User: What surface does the binder cover on its target, a helix-turn-helix type 11 domain-containing protein from Clostridia?
Target sequence: MNDELVKYKLTGTLKTTIAGKLIYGLLCELADSDGKIQVPIKKISYTLNIGENTVRRNSHRLEEKGYIDIRKIYHDDGGRAPNIYIIK
Starting minibinder: SPKLSDEEYMQRFLMPLAVKASALADPEWASGFDMEKVARRGRERNREMAELAKKNPVFRRLKEFSDRVNALMASGSATREELVQMILDYMRQQ

The two are predicted to dock like this:
């Protein structure tokens, strides 16, 4: 079954850095059937052995290029919750 | 389906290993994810890799690498960080 492959762009077709491709591949691996995944930057950093700033920078580049959307989420008190990433 | 590049195949078959290593090392890391879906997808991909390995030496070497990583995971001989670095280094060398 390859529904995730049909739904999501293959990482080898992305025009971005190696870190960006790894982040995209991880998000695709973890995303639900709607292509959404809520995950802290710290967990992405942990899984890929890359720094949190590298995650921030390269996920932003992925969004700029249209590969993902990033939804910033806040608690009612204004504190940050983990981002929701949406695979496009 | 269209033919995938070697990079695409490496990521398709190696990213699940990195996820598995992280989940085994830290069950709280896994707590927010649908790990049953991840595991099912991993089994499907392992079968696909085994079939490709019968006819293609690139996938035979990939399967041998994957087997070594799984053995190290099962034995506890390497940390999660070491296993992930092995996987990433393999991807970069291909």
């Amino acid at each position: 079954m390859n529904d995730e492959l049909v739904k999501y762009k293959l990482t080898g077709t992305l025009k971005t850095t190696i870190a960006g491709k790894l982040i995209y591949g991880l998000l695709c691996e973890l995303a639900d059937s709607d292509g959404k995944i809520q995950v802290p930057i710290k967990k992405i950093s942990y899984t890929l052995n890359i720094g949190e700033n590298t995650v921030r920078r390269n996920s932003h580049r992925l969004e700029e290029k249209g590969y993902i959307d990033i939804r910033k989420i806040y608690h009612d008190d204004g504190g940050r919750a983990p981002n929701i990433y949406i695979i496009k | 389906s269209p033919k995938l590049s070697d990079e695409e195949y490496m990521q398709r078959f190696l990213m699940p290993l990195a996820v598995k290593a992280s989940a085994l090392a830290d069950p709280e890391w896994a707590s927010g994810f649908d790990m049953e879906k991840v595991a099912r997808r991993g089994r499907e991909r392992n079968r696909e890799m085994a079939e490709l390995a019968k006819k293609n030496p690139v996938f035979r070497r990939l399967k041998e690498f994957s087997d070594r990583v799984n053995a190290l995971m099962a034995s506890g001989s390497a940390t999660r960080e070491e296993l992930v670095q092995m996987i990433l280094d393999y991807m970069r060398q291909q």

Reply: It covers the target helix carrying Lys21, Leu22 and Glu29, a helical stretch from Lys43 to Leu48, and residues near the N-terminus. All structures and binding changes here are computed, with nothing measured in a lab. Each variant is compared with the baseline, the best design so far.

User: Would W29Y/R80I hurt the binder's grip?

Reply: Yes, predicted binding falls sharply, with no reliable pose. The binder's loop residue Trp29 packs against and hydrogen-bonds to target Lys43 and Thr47, while its Arg80 bonds to target Tyr46 and Asn49. Tyrosine is smaller and isoleucine has no side-chain donor, so either could be responsible.

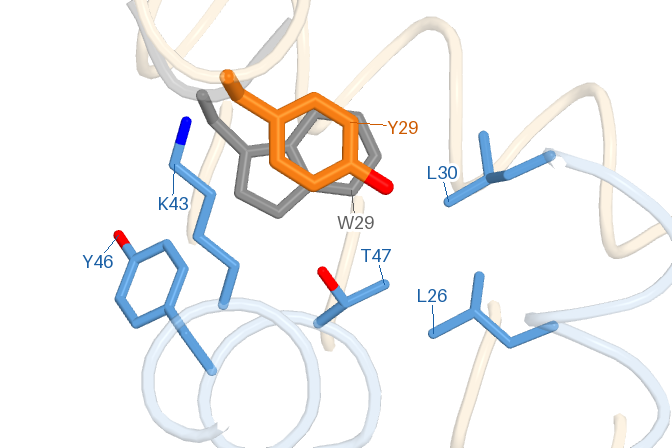
W29Y near target Lys43, Tyr46 and Thr47, with the old side chain gray, the new one orange and target residues blue. Throughout, dashed lines are the polar contacts of just the one model drawn; some don't hold up in repeat predictions, and the text doesn't count them.

User: Does Q11F/R12F/R45N/R80N bind more tightly or more loosely?

Reply: Far more loosely in the prediction, which finds no dependable placement. The edits remove three polar partners: Gln11 for target Thr11, Arg45 for target Glu29, and Arg80 for target Tyr46 and Asn49. Asparagine lacks arginine's reach and charge.

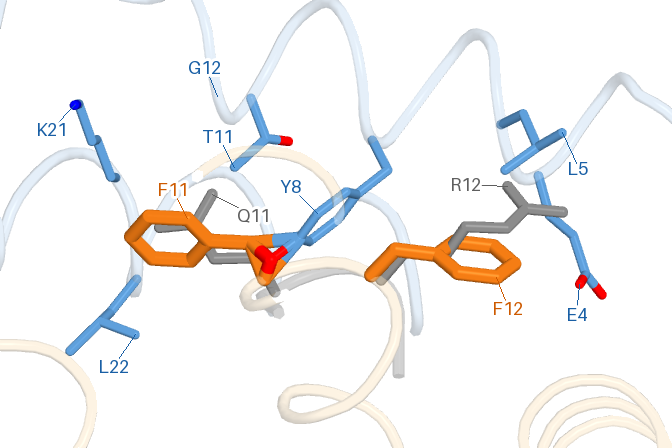
Q11F and R12F near target Leu5, Tyr8 and Thr11.

User: True or false: R12L/S22A binds less tightly than the baseline.

Reply: True, as modelled. In the binder's first helix, Arg12 only grazes the target, and leucine makes no lasting contact. Position 22 shifts from target Tyr46 to Thr47, and hydrogen bonds to target Lys43 disappear, suggesting a disturbed fit nearby.

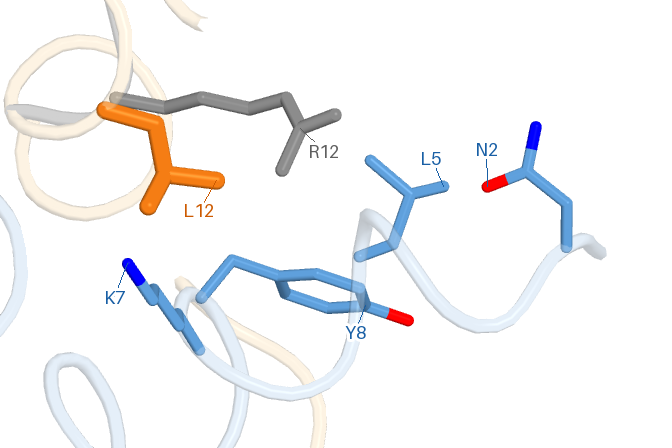
R12L near target Asn2 and Leu5.

User: If P16N/S22I/E28D/W29D were the only difference, would binding stay the same?

Reply: No, it is predicted to drop steeply, leaving the pose uncertain. Binder Pro16 rests on target Glu29 and binder Ser22 on target Tyr46. Both change, and a small acid replaces Trp29's broad ring, plausibly uncovering target Lys43, Tyr46 and Thr47.

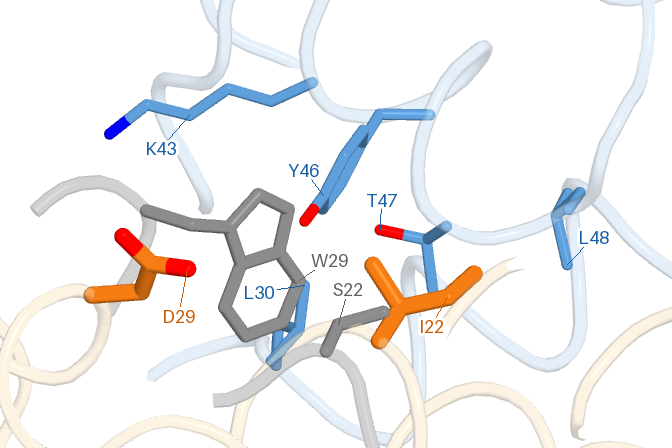
W29D and S22I laid onto the earlier design's pose, near target Lys43, Tyr46 and Thr47.

User: With P16S/E28N/V38A/R80D, does the binder become less sticky?

Reply: Yes, much less by prediction, and no convincing complex forms. Aspartate cannot donate Arg80's hydrogen bond to the backbone of target Tyr46, though the three accompanying edits may also contribute.

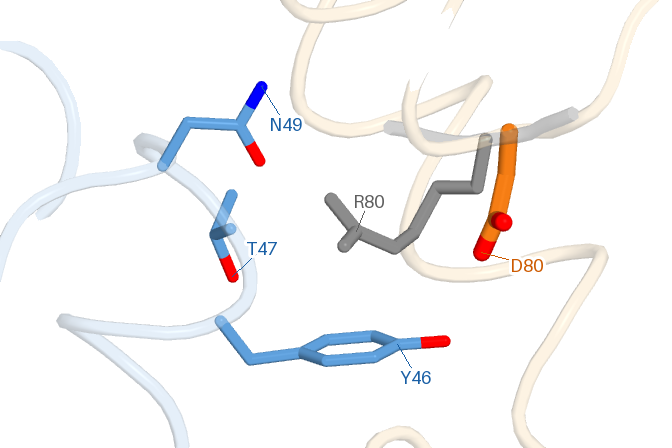
R80D laid onto the earlier design's pose, near target Tyr46 and Asn49.

User: Would E44V/R80V weaken the grip?

Reply: Yes, the expected loss is large, with no trustworthy pose. Binder Glu44 merely brushes target Met1, so suspicion falls on valine replacing Arg80's long, hydrogen-bonding side chain. The pair does not isolate it.

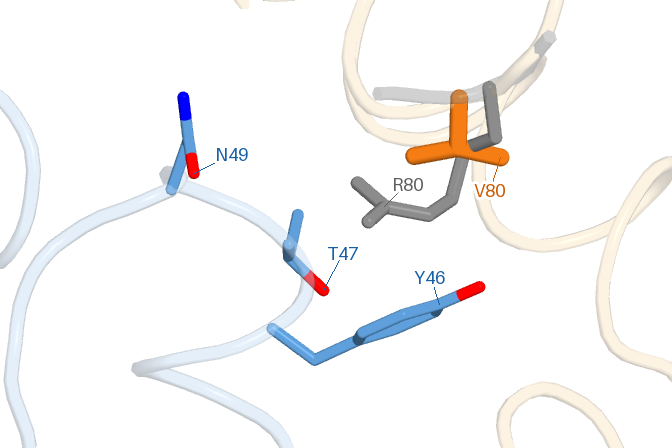
R80V near target Tyr46, Thr47 and Asn49.

User: Is A25Y/R80E/E81R/L88M a tighter or looser binder?

Reply: Looser, the prediction says. In the binder's fourth helix, Glu80 still lies against target Tyr46 but loses arginine's hydrogen bonds. The new Arg81 reaches target Tyr46 and Asn49, perhaps compensating in part. Binder Met88 adds contact with target Leu48, while binder Tyr25 finds no stable partner.

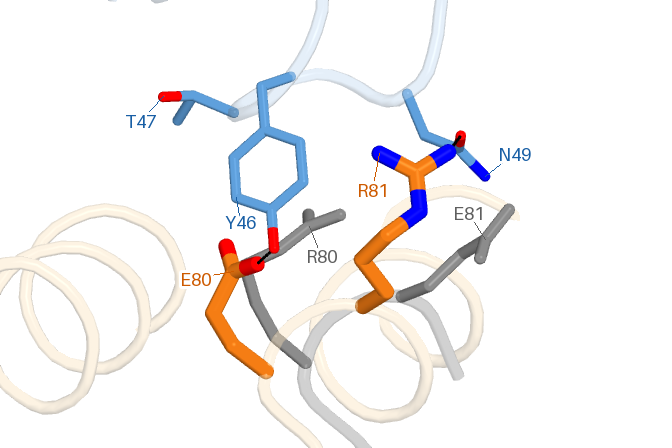
R80E and E81R near target Tyr46 and Asn49.

User: True or false: F33Q/R80L binds less tightly.

Reply: True, computed binding is weaker and the pose is unresolved. Binder Phe33 covers target Leu30, Ile37 and Val39, a greasy patch that polar glutamine probably suits poorly. Arg80's bonds go too, so the blame cannot be divided.

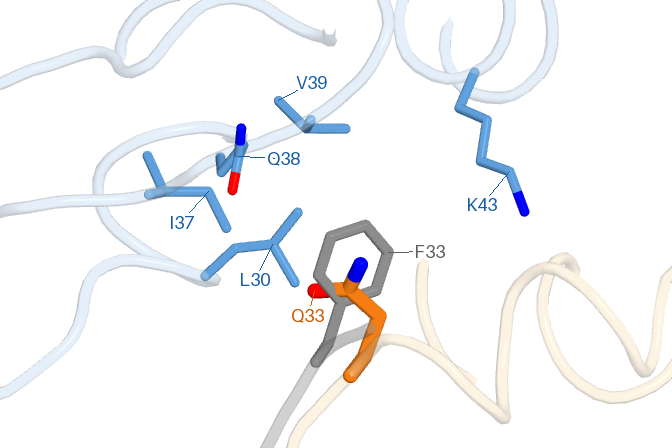
F33Q near target Leu30, Ile37 and Val39.

User: Would binding remain the same with only E8D/K37R changed?

Reply: No, it is predicted to rise greatly, and this becomes the baseline. Binder Glu8 only packs against target Leu10. Asp8 keeps that contact and hydrogen-bonds to target Thr11 and the backbone of Thr11 and Gly12, so the shorter acid seems better placed. Binder Arg37 retains lysine's bond to the backbone of target Ala31 and adds one to Leu30. Either edit could supply the gain.

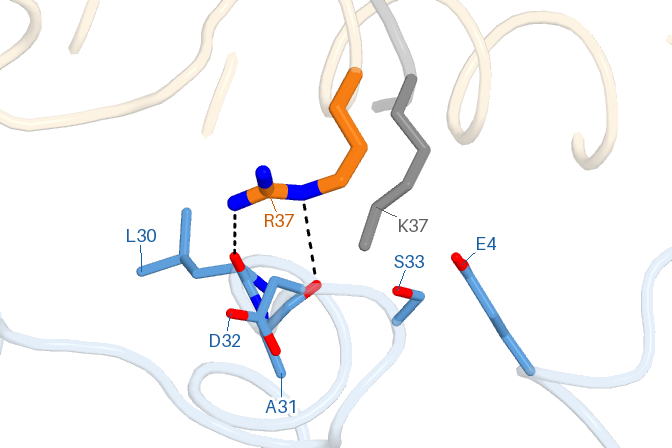
K37R near target Leu30, Ala31 and Asp32.

User: Does V38I/E81A make the binder less sticky?

Reply: No, it is modelled as stickier, and both edits are kept. In the binder's second helix, Val38 scarcely reaches target Leu30, whereas isoleucine, one carbon larger, packs against it. Binder position 81 bonds to target Asn49 through its backbone, which alanine preserves. Better nonpolar packing is a plausible explanation.

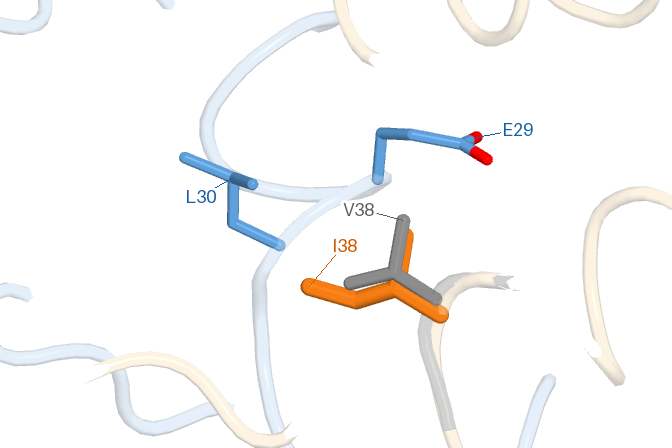
V38I near target Glu29 and Leu30.

User: Would R12L/S22A hurt the grip of this baseline?

Reply: Yes, predicted binding weakens greatly. Binder position 12 trades target Leu5 for Leu10, and position 22 again moves from target Tyr46 to Thr47. Binder Asp8 loses its bonds to target Thr11, which may outweigh the added packing elsewhere.

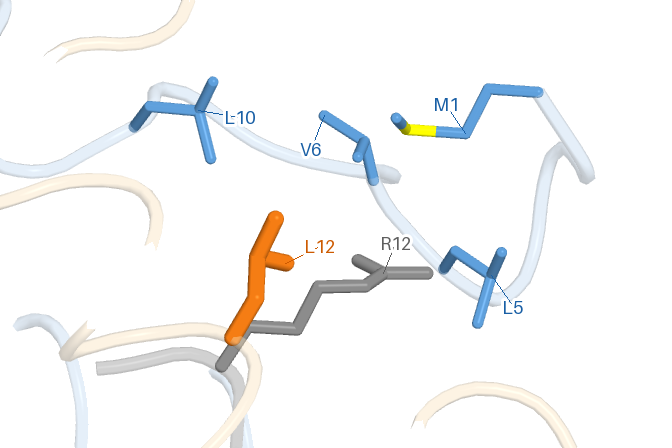
R12L near target Leu5 and Leu10.

User: Does R12I/Q85Y bind more tightly or more loosely?

Reply: Much more loosely, as computed. Binder Ile12 also moves onto target Leu10, and Asp8 again loses its bonds to target Thr11. Binder Tyr85 makes no consistent contact. A nonpolar residue at 12 may unsettle the target's N-terminal region, although it never appears alone.

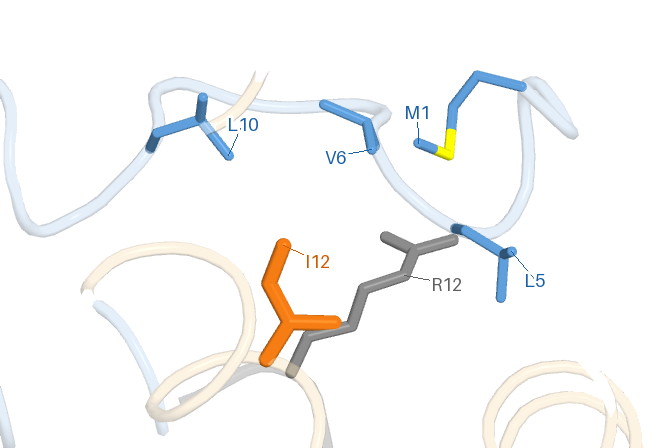
R12I near target Leu5 and Leu10.

User: True or false: M15Y/W29F/R41M/R80E binds less tightly.

Reply: True, by a wide predicted margin and without a credible pose. Binder Met15 lies against target Leu22, Gly25 and Leu26, where tyrosine may be too bulky. The other edits strip hydrogen-bond donors from three interface positions.

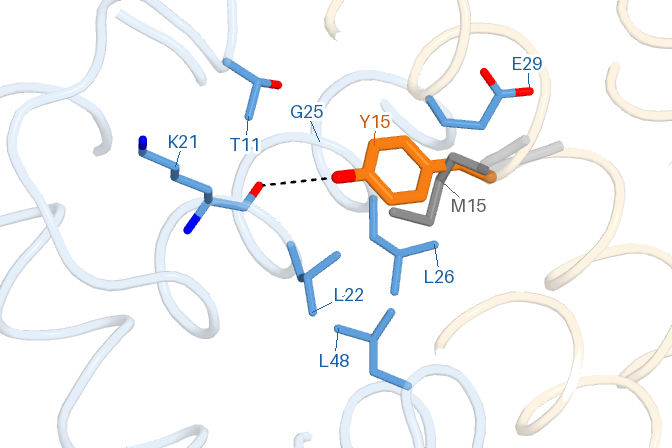
M15Y near target Leu22, Gly25 and Leu26.

User: If K3D/S5L/D8V/D26M were the only difference, would binding hold?

Reply: No, a large decrease is predicted. Valine's side chain cannot accept Asp8's hydrogen bonds from target Thr11 and Gly12, and binder positions 3, 5 and 8 all lack lasting contacts. Binder Met26 still packs on target Tyr46, so the damage probably lies near the binder's N-terminus.

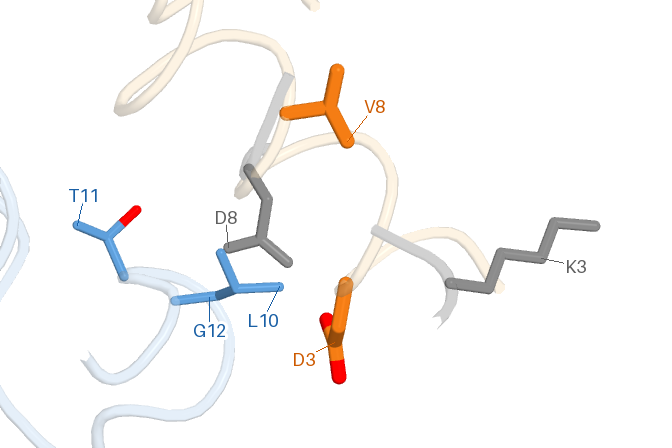
D8V and K3D near target Leu10, Thr11 and Gly12.

User: Is the binder less sticky with Q11R/E28D?

Reply: Yes, the prediction has it less sticky. Binder Gln11 touches target Thr11 and bonds to the backbone of Lys21, but arginine only skims target Tyr8, and neighbouring contacts loosen. Binder Asp28 keeps its backbone bond to target Lys43, making position 11 the likelier cause.

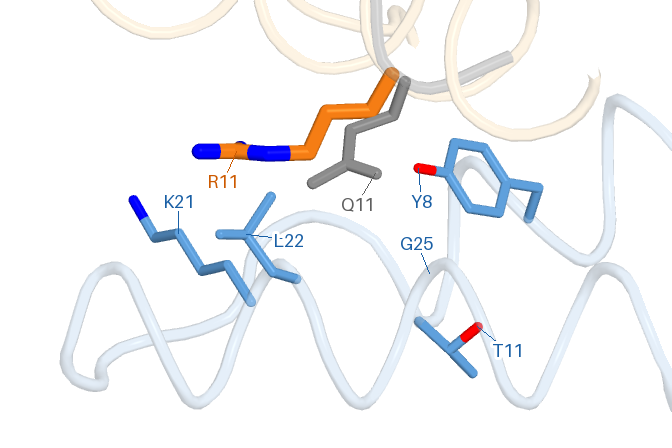
Q11R near target Tyr8, Thr11 and Lys21.

User: Would W29F/R41M hurt the grip?

Reply: Yes, severely, according to the prediction. Binder Phe29 retains only packing on target Lys43, losing Tyr46, Thr47 and the hydrogen bonds; it lacks tryptophan's breadth and ring NH. Binder Met41 gives up arginine's salt bridge with target Glu4 and its bonds to the backbone of Cys28 and Glu29. Both losses could matter.

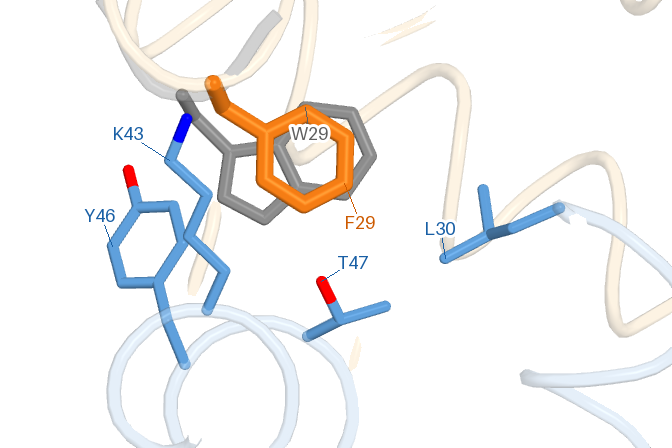
W29F near target Lys43, Tyr46 and Thr47.

User: Tighter or looser with A18G/E44M?

Reply: Far looser, as modelled. Binder Ala18 hardly meets target Thr47, and neither new residue holds a contact, so direct contacts explain little. Glycine may destabilize the binder's first helix, where Asp8 and Gln11 each lose a hydrogen bond.

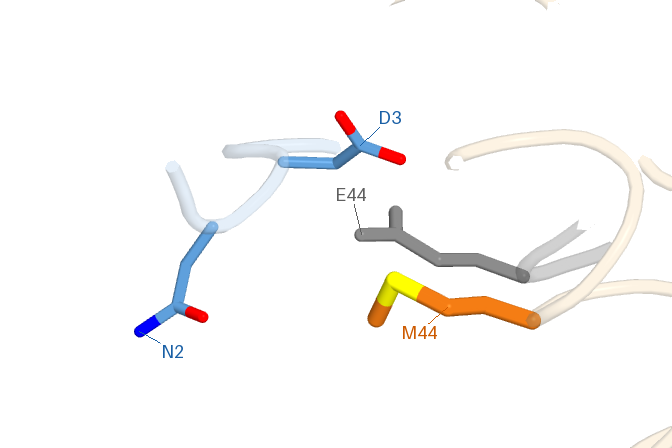
E44M near target Asn2 and Asp3.

User: True or false: E7D/P16F/D26E/F33L binds less tightly.

Reply: True, the predicted drop is large. Binder Asp7 loses glutamate's salt bridge to target Lys21, presumably falling short, and Phe16 loses proline's close packing on target Glu29. Binder Leu33 keeps target Leu30 but misses Ile37, Val39 and Lys43. A new bond from binder Glu26 to target Tyr46 does not compensate.

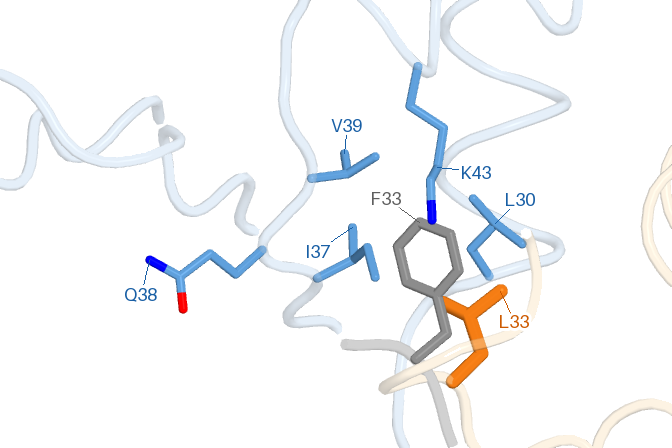
F33L near target Leu30, Ile37 and Val39.

User: Would binding stay the same with only L4F/Q11M/M15L/R37E?

Reply: No, it is predicted to increase, making this the baseline. Binder Phe4 adds target Val6 to its contact with Leu10. Binder Met11 exchanges a hydrogen bond for packing across target Thr11, Lys21 and Leu22, while Leu15 covers less than methionine, keeping target Gly25 and Leu26. Binder Glu37 loses arginine's contacts, so those appear dispensable here. The added nonpolar packing may explain the gain, but no edit is isolated.

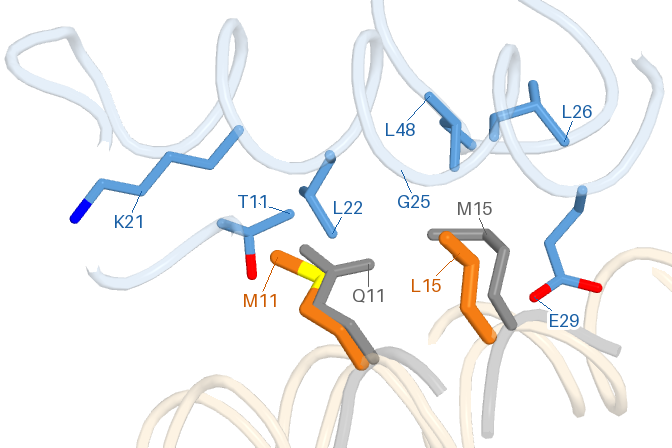
M15L and Q11M near target Thr11, Lys21, Leu22, Gly25 and Leu26.

User: Which design is best overall?

Reply: That last variant, which differs from the start by L4F/E8D/Q11M/M15L/K37E/V38I/E81A. It has a confidently modelled interface and is predicted to bind far better than the starting design.
Final sequence: SPKFSDEDYMMRFLLPLAVKASALADPEWASGFDMEEIARRGRERNREMAELAKKNPVFRRLKEFSDRVNALMASGSATRAELVQMILDYMRQQ

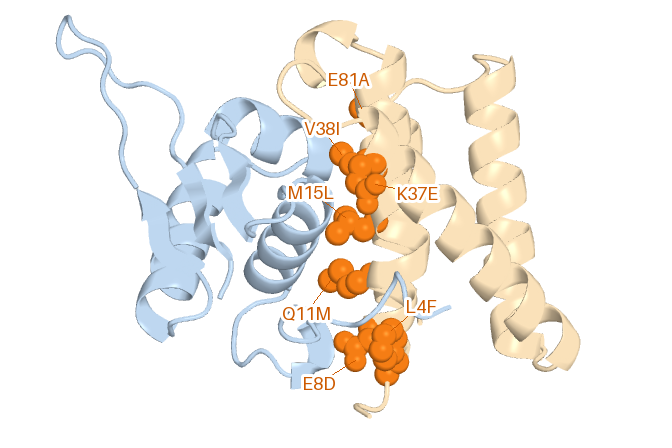
The whole final complex, with the target pale blue, the binder pale orange and side chains that differ from the start as orange spheres.

User: What does this target want from a binder?

Reply: The predictions favor a short acid at binder position 8 for target Thr11 and Gly12, and the longer Glu7 for target Lys21. They favor nonpolar side chains at binder positions 4, 11, 15 and 38, covering target Leu10, Leu22, Leu26 and Leu30 respectively. Binder Trp29 and Phe33 supply broad rings for the surfaces around target Thr47 and Ile37. Binder Arg80 donates hydrogen bonds to target Tyr46 and Asn49, while Arg41 and Arg45 face the acidic patch around target Glu29.

They disfavor shrinking those rings, replacing Arg80, putting glycine at binder position 18, or making position 12 nonpolar. Every variant combines edits, so each preference for a single position remains an inference.